# Nanobody swaps against the DUF3783 domain-containing protein of *Caldisericum exile*

Target, numbered from its first residue: MAKKFLLLGNFTNEEIVKIMQKVKEVINIEDVIFATLTETVKEWKVKDWLKELEEEDAYFKKQKSNK

Starting nanobody, numbered straight along the chain: EVQLVESGGGLVQAGGSLRLSCVASGIGDLSLAGAWYRQPPGNERDWVATISGALILYADSVKGRFTVSRDNAKNTLYLQMNSLEPEDTATYYCWDFALDIWGQGTLVTVSS

Predicted structure:
């Protein structure tokens, strides 16, 4: 199943939390990868950032499945 | 039928540390997205920290002092609280984002 990405830039932490609450009203948040734009990733190609996010998500989900 | 159970609260002196735990019981698992909230006596429930996979967010009032984490193998959400201050006194609740359920809370009292 293709993952949905929600990439957030220049929001405060309080705003991000409120945004996440609203997203769960619209879609299944288990299908969504939330990430923030950091100074580090600003220099990355988008494709490289998205690949990294997918790998992280898969890693965490495999840990749940193995238990 | 899934219940969240917080533990680890108690009485601690200012400057001290506590580690709170939240486990899911019953037949469900915690999602990858969870949060800690706190309700000071006589006040509204305030957001403290959120973890969603690799994304970790903190309220400004606890940033640098609290650390949220999870151990997926143990199906447990943690909140490590350091440099505690009397204003951190509250009932702490965990919340699972996908299940949209709360635990019953664990009381943290920080004395001077």
């Amino acid at each position: 199943m293709a993952k949905k990405f929600l990439l957030l830039g220049n929001f405060t932490n309080e705003e991000i939390v409120k945004i996440m609450q609203k997203v769960k009203e619209v879609i299944n948040i288990e299908d969504v990868i939330f990430a923030t734009l950091t100074e580090t990733v600003k220099e990355w190609k988008v494709k490289d950032w998205l690949k990294e996010l997918e790998e992280e998500d898969a890693y965490f989900k495999k840990q749940k499945s193995n238990k | 039928e899934v219940q969240l159970v917080e533990s680890g609260g108690g009485l601690v002196q200012a400057g001290g540390s506590l580690r709170l735990s939240c486990v899911a019981s019953g037949i469900g698992d915690l999602s990858l997205a969870g949060a800690w909230y706190r309700q000071p006596p006589g006040n509204e429930r305030d957001w403290v920290a959120t973890i969603s996979g690799a994304l970790i967010l903190y309220a400004d009032s606890v940033k640098g002092r609290f650390t949220v984490s999870r151990d997926n193998a143990k199906n447990t959400l943690y909140l490590q609280m350091n440099s505690l201050e009397p204003e951190d006194t509250a009932t702490y609740y965990c919340w699972d984002f996908a299940l949209d359920i709360w635990g019953q809370g664990t009381l943290v009292t920080v004395s001077s």

The structures and binding outcomes below are all computer estimates; nothing here has been measured.

## CDR2 beside the target's N13 and F60

Round 1 swaps a CDR2 leucine for tyrosine, L57Y, in the starting nanobody, which serves as the first reference. The modelled interaction gets far weaker, and the reference stays. In the reference, L57 lies against the target's N13 and I16. With Y57 the model can't settle on a reliable placement, so no new contacts can be read. A likely reason is size and polarity: tyrosine is bulkier than leucine and carries a hydroxyl into a spot that leucine fills with plain hydrocarbon.

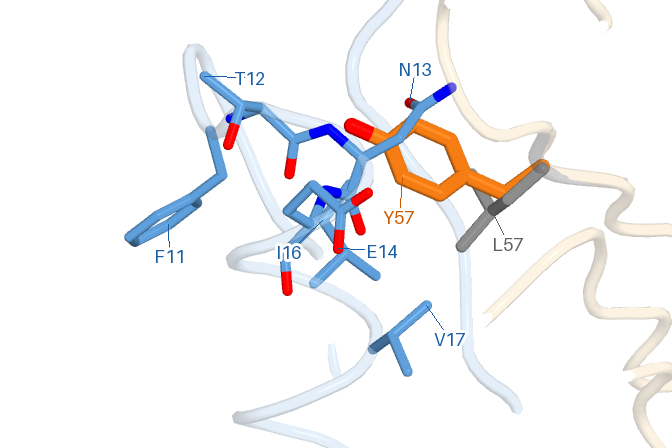
L57Y laid onto the earlier design's pose, with the old side chain gray, the new one orange and target residues including N13 and I16 blue. Here and below, any dashes link polar atoms that lie close in one sampled model; the text counts only contacts that most of the models share.

Round 2 tries G53W, also in CDR2. It underperforms the reference in silico, plainly though not drastically, and is dropped. G53 has no side chain and only grazes the target's F60. W53 has no dependable pose. Tryptophan is the largest side chain, so crowding is a reasonable guess.

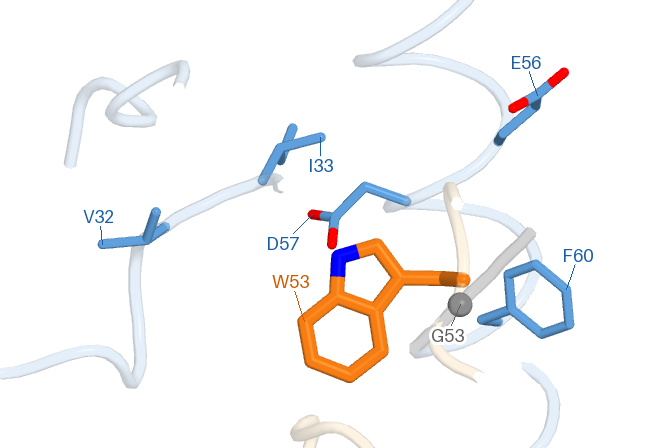
G53W, drawn with target residues V32, I33, E56, D57 and F60.

## CDR1 and CDR3 around the target's helices

Round 3 pairs L32M in CDR1 with F97L in CDR3. The prediction hardly moves, and the reference is kept. L32 packs against the target's F60, K61 and K64; M32 keeps the first two and loses K64. F97 covers M20 and I29, and L97 covers these plus Q21 and K24. All the side chains involved are hydrophobic, which may be why the exchange is so even.

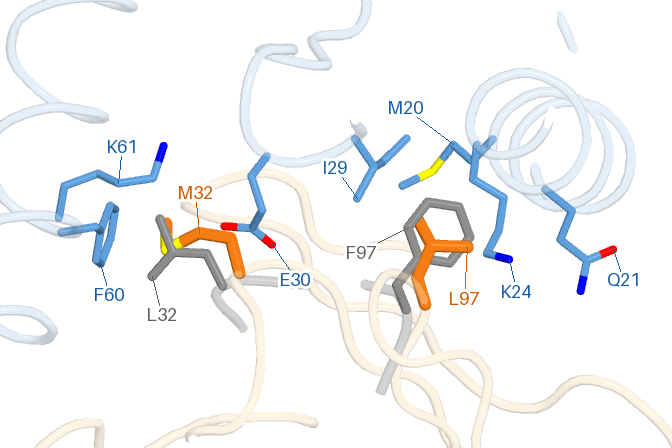
L32M and F97L, drawn with target residues including M20, I29, F60 and K61.

Round 4 combines S31N in CDR1 with L55T and Y58N in CDR2. The modelled interaction gets far weaker, and none of the three is carried forward. In the reference, S31 sits loosely near the target's E30 and K64, L55 packs on F34 and T36, and the backbone of Y58 hydrogen-bonds to N13. None of the new residues is placed with confidence. L55T trades a greasy side chain for a smaller, polar one next to F34, which may contribute, but the round can't separate the three.

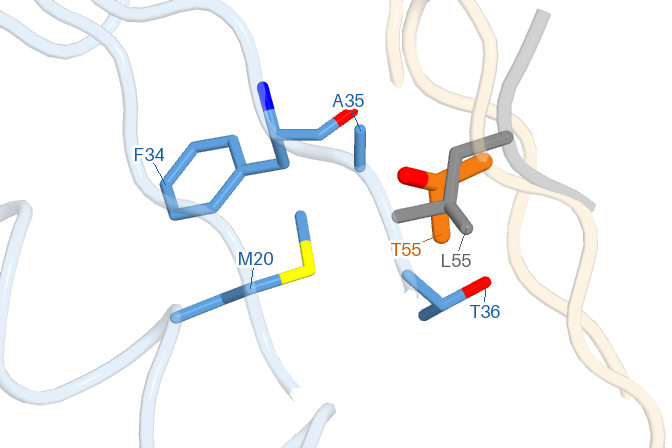
L55T laid onto the earlier design's pose, drawn with target residues M20, F34, A35 and T36.

Round 5 puts proline at two places, L32P in CDR1 and D100P in CDR3. The pair underperforms in silico, and the reference stands. L32 had its packing on F60, K61 and K64; D100 had a salt bridge with the target's K24. Neither proline is positioned reliably. Proline can't carry D100's negative charge, so losing the pairing with K24 is one plausible cost, though L32P may share the blame.

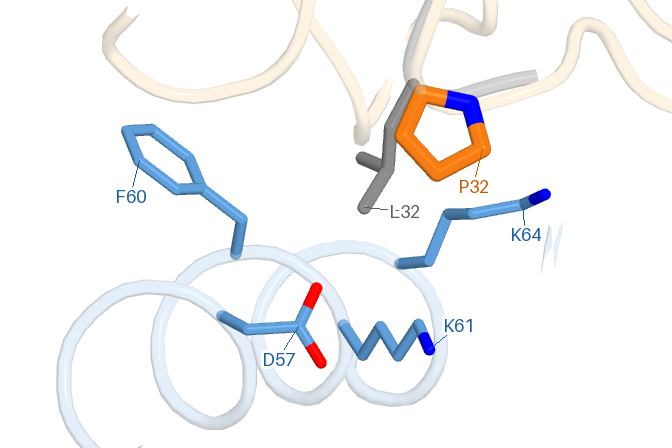
L32P, drawn with target residues D57, F60, K61 and K64.

## Position 58 and the CDR3 loop

Round 6 joins Y58N in CDR2 to D100E in CDR3. The two designs come out level, and the reference doesn't change. N58 still makes the backbone hydrogen bond to the target's N13, a bond that doesn't use the side chain. E100 keeps the salt bridge with K24 but no longer packs on it, and the nanobody's W95 also loses its packing there. The shared negative charge of aspartate and glutamate probably explains much of the tolerance.

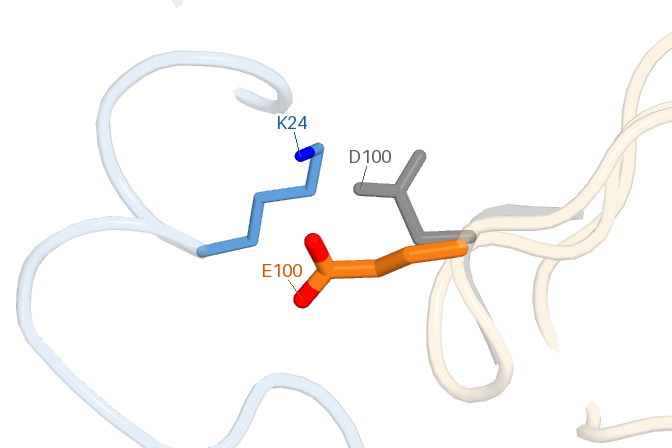
D100E, drawn with target residue K24.

Round 7 makes Y58I in CDR2 and F97M in CDR3. The pair outperforms the reference in silico, so both swaps are carried forward. I58 keeps the backbone bond to N13. M97 holds on to the target's M20 and I29 and adds K24. Elsewhere, D29 gains a salt bridge with K67 and A98 touches I29, while T50 lets go of M20. Methionine's long, hydrophobic side chain seems a good match for this patch, but L97 also reached K24 in Round 3 without any benefit, so the contacts alone don't account for the gain. Nor can it be assigned to one of the two swaps.

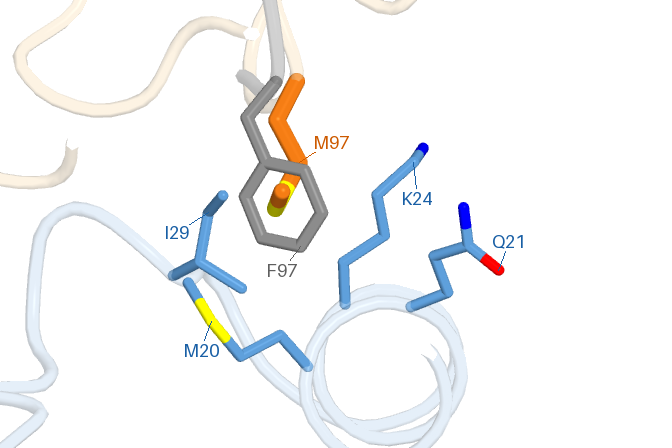
F97M, drawn with target residues M20, Q21, K24 and I29.

## CDR2 beside the target's strand

Round 8 swaps a small CDR2 serine for tyrosine, S52Y. The prediction is essentially unchanged, and the reference remains. S52 merely brushes the target's M20 and F34. Y52 packs on both, and its side chain hydrogen-bonds to the backbone of I29 and V32. The backbone of L32 also gains a bond to E30, while A98 loses I29. On paper this is a richer interface, and the contacts don't explain why the prediction fails to improve.

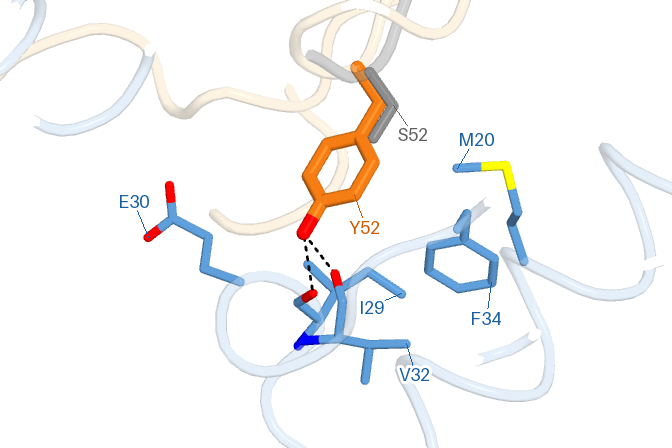
S52Y, drawn with target residues M20, I29, E30, V32 and F34.

Round 9 brings together L30F in CDR1 and T50D and L55Y in CDR2. The modelled interaction collapses to far weaker, and all three are discarded. Before the swaps, L30's backbone bonds to the target's K64, T50 lies loosely beside V17 and M20, and L55 packs on F34. Afterwards none has a trustworthy position. D50 would set a negative charge beside two hydrophobic residues, a likely penalty, but its share can't be isolated.

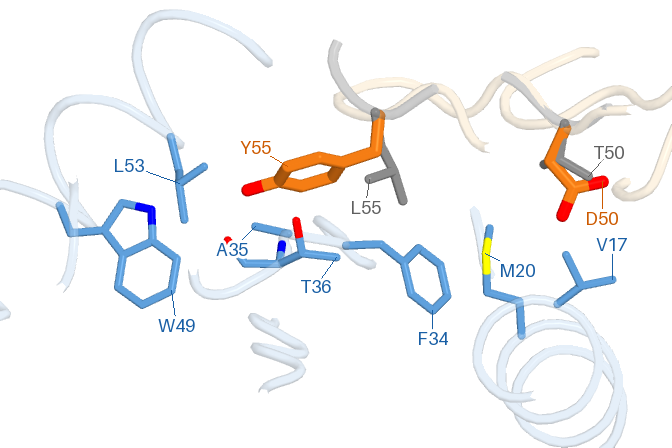
T50D and L55Y laid onto the earlier design's pose, drawn with target residues including V17, M20 and F34.

## CDR1 and the target's lysines

Round 10 makes two conservative CDR1 swaps, D29E and S31T. The outcome is a draw, and the reference stays. D29 forms a salt bridge with the target's K67; E29 loses it but stays loosely near K64 and K67. T31 now packs on E30, which S31 only grazed. Keeping a negative charge near the lysines may be enough to hold the prediction steady.

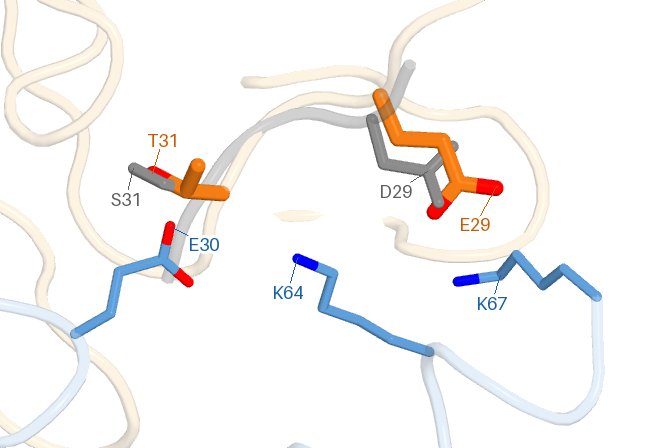
D29E and S31T, drawn with target residues E30, K64 and K67.

Round 11 pairs L32R in CDR1 with G53M in CDR2. Again the prediction barely shifts, and neither swap is kept. R32 gives up the packing on K61 and K64 but keeps F60, forms a salt bridge with the target's D57, and bonds to E30 through both its backbone and its side chain. It also comes close to K3, another positive charge. M53 packs on D57. Around them, L57 gains V17, and R70 and N72 gain F60, while A54 loses F60 and W95 loses Q21. Attraction to D57 and repulsion from K3 may partly cancel.

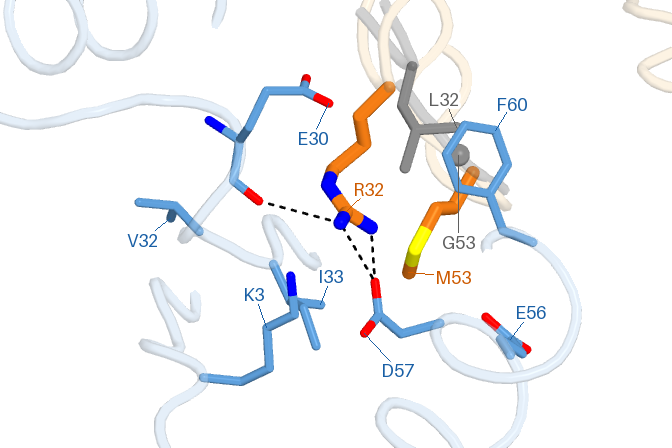
L32R and G53M, drawn with target residues including K3, E30, D57 and F60.

Round 12 combines D29W and S31N in CDR1 with D100Y in CDR3. It falls far behind the reference in silico and is rejected. D29 had been paired with the target's K67 and D100 with K24, while S31 made only slight contact with E30 and K64. The model places none of the replacements confidently. Removing two negative charges that face lysines is the likeliest problem, though S31N came along too.

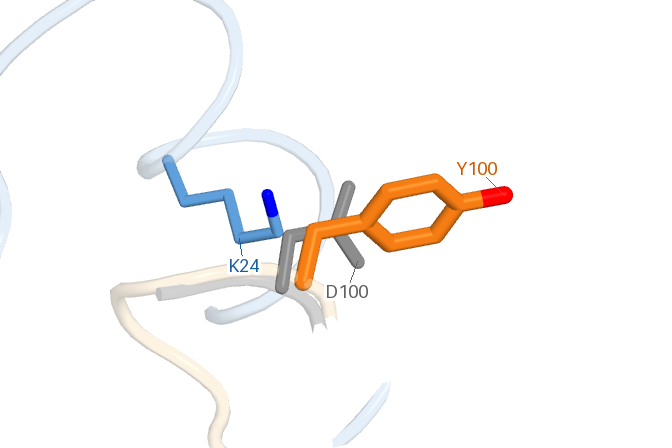
D100Y laid onto the earlier design's pose, drawn with target residue K24.

## CDR2 and CDR3 around the target's E30

Round 13 makes S52Y and A54P in CDR2 and A98Q in CDR3. The modelled interaction gets stronger, and all three swaps join the reference. Y52 makes the same packing and backbone bonds seen in Round 8. P54 keeps A54's contact with the target's F60 and adds E56. Q98 still packs on I29 and now hydrogen-bonds to N28 and to the backbone of I29 and E30, as suits a polar amide beside exposed backbone. L32 gains contact with E30, while L30 loses its bond to K64 and L55 its packing on F34. Since S52Y alone changed nothing, the gain must involve A54P, A98Q or the combination.

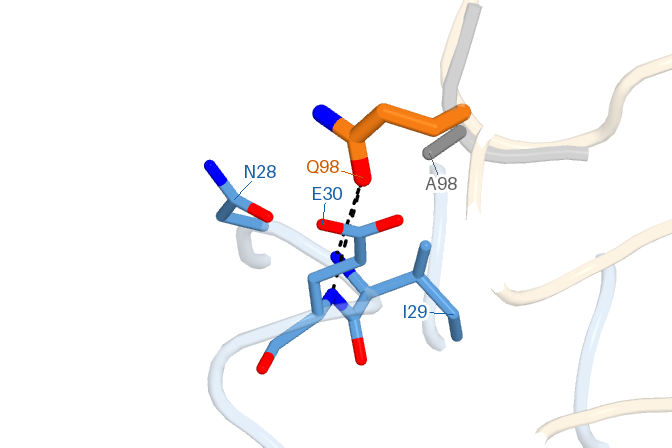
A98Q, drawn with target residues N28, I29 and E30.

Round 14 tests L30Y and S31Q in CDR1 with D100Y in CDR3. The predicted interaction is far weaker, and the reference is untouched. Y30 finds no lasting contact, where L30 had at least grazed the target's K64. Q31 packs on K61. Y100 still packs on K24, but the salt bridge is gone. Q98 gains a backbone bond to K24, while L32 loses E30 and K61. The missing charge at position 100 is a fair suspect, without being proven.

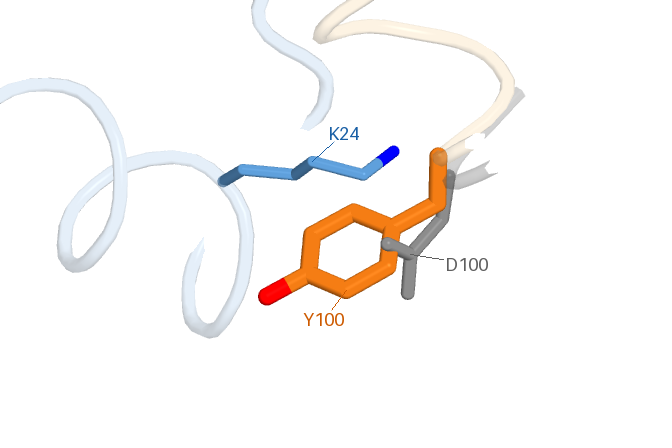
D100Y, drawn with target residue K24.

## The end of CDR3 and the end of CDR1

Round 15 swaps L99K in CDR3. In silico it neither gains nor loses, and the reference holds. Neither L99 nor K99 has a steady contact with the target, which fits the flat result. The changes lie elsewhere: L57 gains V17, L32 loses its packing on E30, and M97 loses I29.

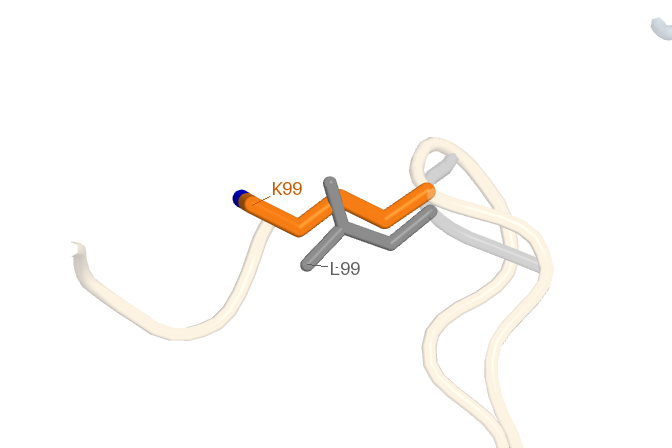
L99K, with no target residue close enough to be drawn.

Round 16 swaps G34L at the end of CDR1. It outperforms the reference in silico, and L34 is carried forward. Neither glycine nor leucine touches the target here, so any benefit must be indirect. The backbone of A33 gains a hydrogen bond to the target's E30, and Y52's side chain gains one to E30's backbone. Against that, L32 loses packing on E30, Y52 on M20 and M97 on K24. Leucine makes the chain less flexible than glycine does, which might steady CDR1, but the contacts can't confirm it.

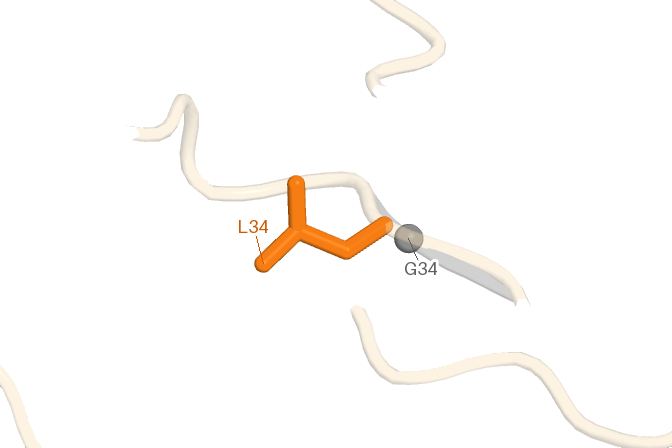
G34L, with no target residue close enough to be drawn.

## CDR2 and the acidic flanks

Round 17 makes two CDR2 swaps, Y52W and I58T. The pair underperforms in silico, and the reference stays. Y52 packs on the target's E30 and F34, and its side chain bonds to the backbone of I29, E30 and V32. W52 packs on M20, I29 and F34 but makes none of those bonds, a probable cost. T58 keeps the backbone bond to N13. L57 gains M20, but L32 and A33 lose their backbone bonds to E30, and M97 loses M20.

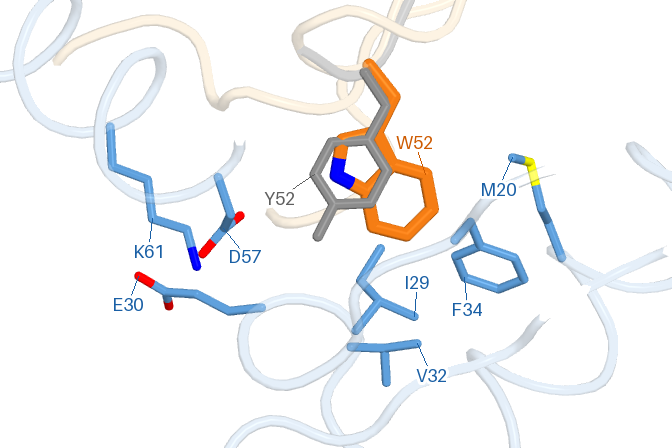
Y52W, drawn with target residues including I29, E30, V32 and F34.

Round 18 combines D29Y in CDR1, L55I in CDR2 and D100N in CDR3. The modelled interaction becomes far weaker, and nothing is kept. D29 and D100 hold salt bridges with the target's K67 and K24, and L55 packs on M20. No replacement gets a dependable pose. Two negative charges vanish at once, which probably hurts, but L55I can't be cleared.

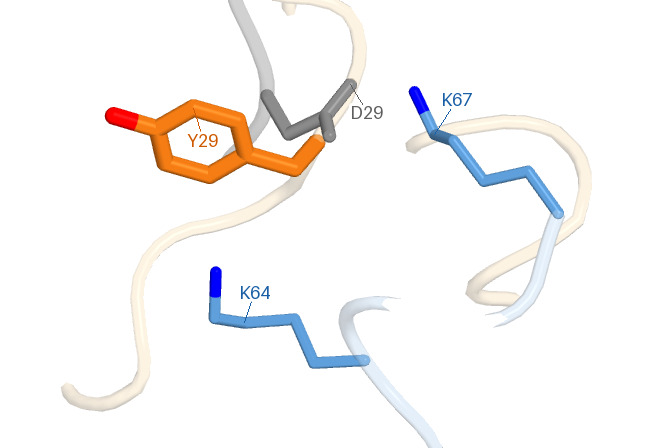
D29Y laid onto the earlier design's pose, drawn with target residues K64 and K67.

Round 19 makes I58T alone. The prediction stays level, and the reference is retained. T58, like I58, bonds to the target's N13 through its backbone, so the side chain seems to matter little. This also suggests that Y52W caused most of the loss in Round 17.

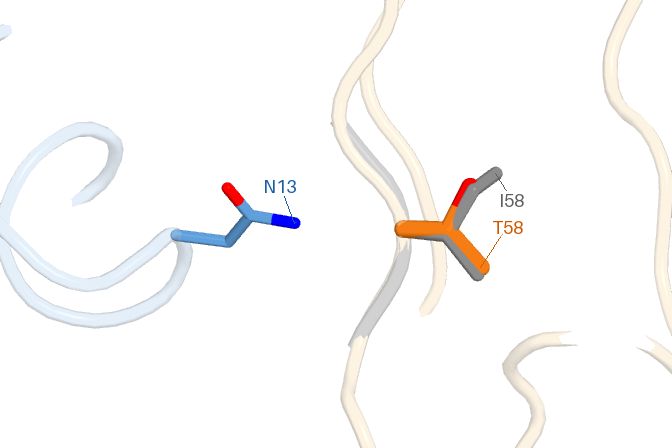
I58T, drawn with target residue N13.

The best design overall is therefore the reference set in Round 16: the starting nanobody with G34L, S52Y, A54P, Y58I, F97M and A98Q. Its modelled interaction is far stronger than the start's, though its predicted interface is only moderately confident.

Final nanobody: EVQLVESGGGLVQAGGSLRLSCVASGIGDLSLALAWYRQPPGNERDWVATIYGPLILIADSVKGRFTVSRDNAKNTLYLQMNSLEPEDTATYYCWDMQLDIWGQGTLVTVSS

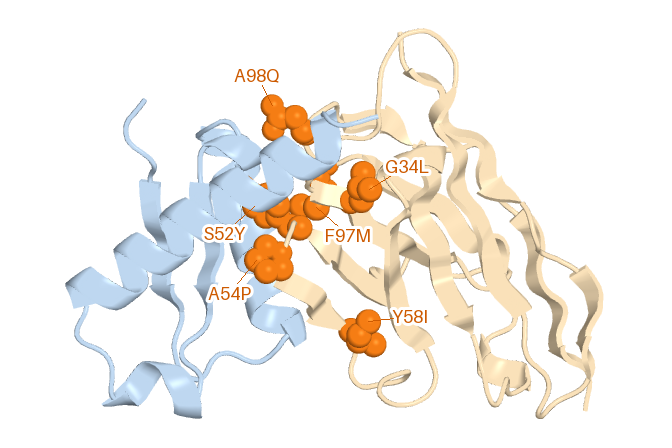
The whole final complex, target pale blue and nanobody pale orange, with the side chains that differ from the start as orange spheres.

## What this target wants from a binder

The predictions favor a hydrophobic center with acidic flanks. Leucine at 57, against the target's N13 and I16, is the clearest requirement, since tyrosine alone is far worse. Leucine at 55 also looks worth keeping: threonine, tyrosine and isoleucine each appeared in a far weaker design, though always in company. At 97, methionine belongs to a winning pair, and leucine is tolerated.

At 29 and 100, facing K67 and K24, the predictions favor a negative charge. Glutamate is tolerated at both, while every round that removed either charge did worse, always with other swaps present.

Near I29 and E30, side chains that can hydrogen-bond to the target's backbone seem useful. Tyrosine at 52 looks better than tryptophan, and glutamine at 98 came in with a gain shared with proline at 54.

Some positions are forgiving. The backbone does the work at 58, and 32 accepts methionine or arginine in neutral pairs. Leucine at 34 helps without touching the target, a reminder that contacts aren't everything.

What to avoid, on these predictions, is tryptophan at 53, tyrosine at 57 and the loss of the acids at 29 and 100. Proline at 32 or 100 is also doubtful, though the two were tried only together.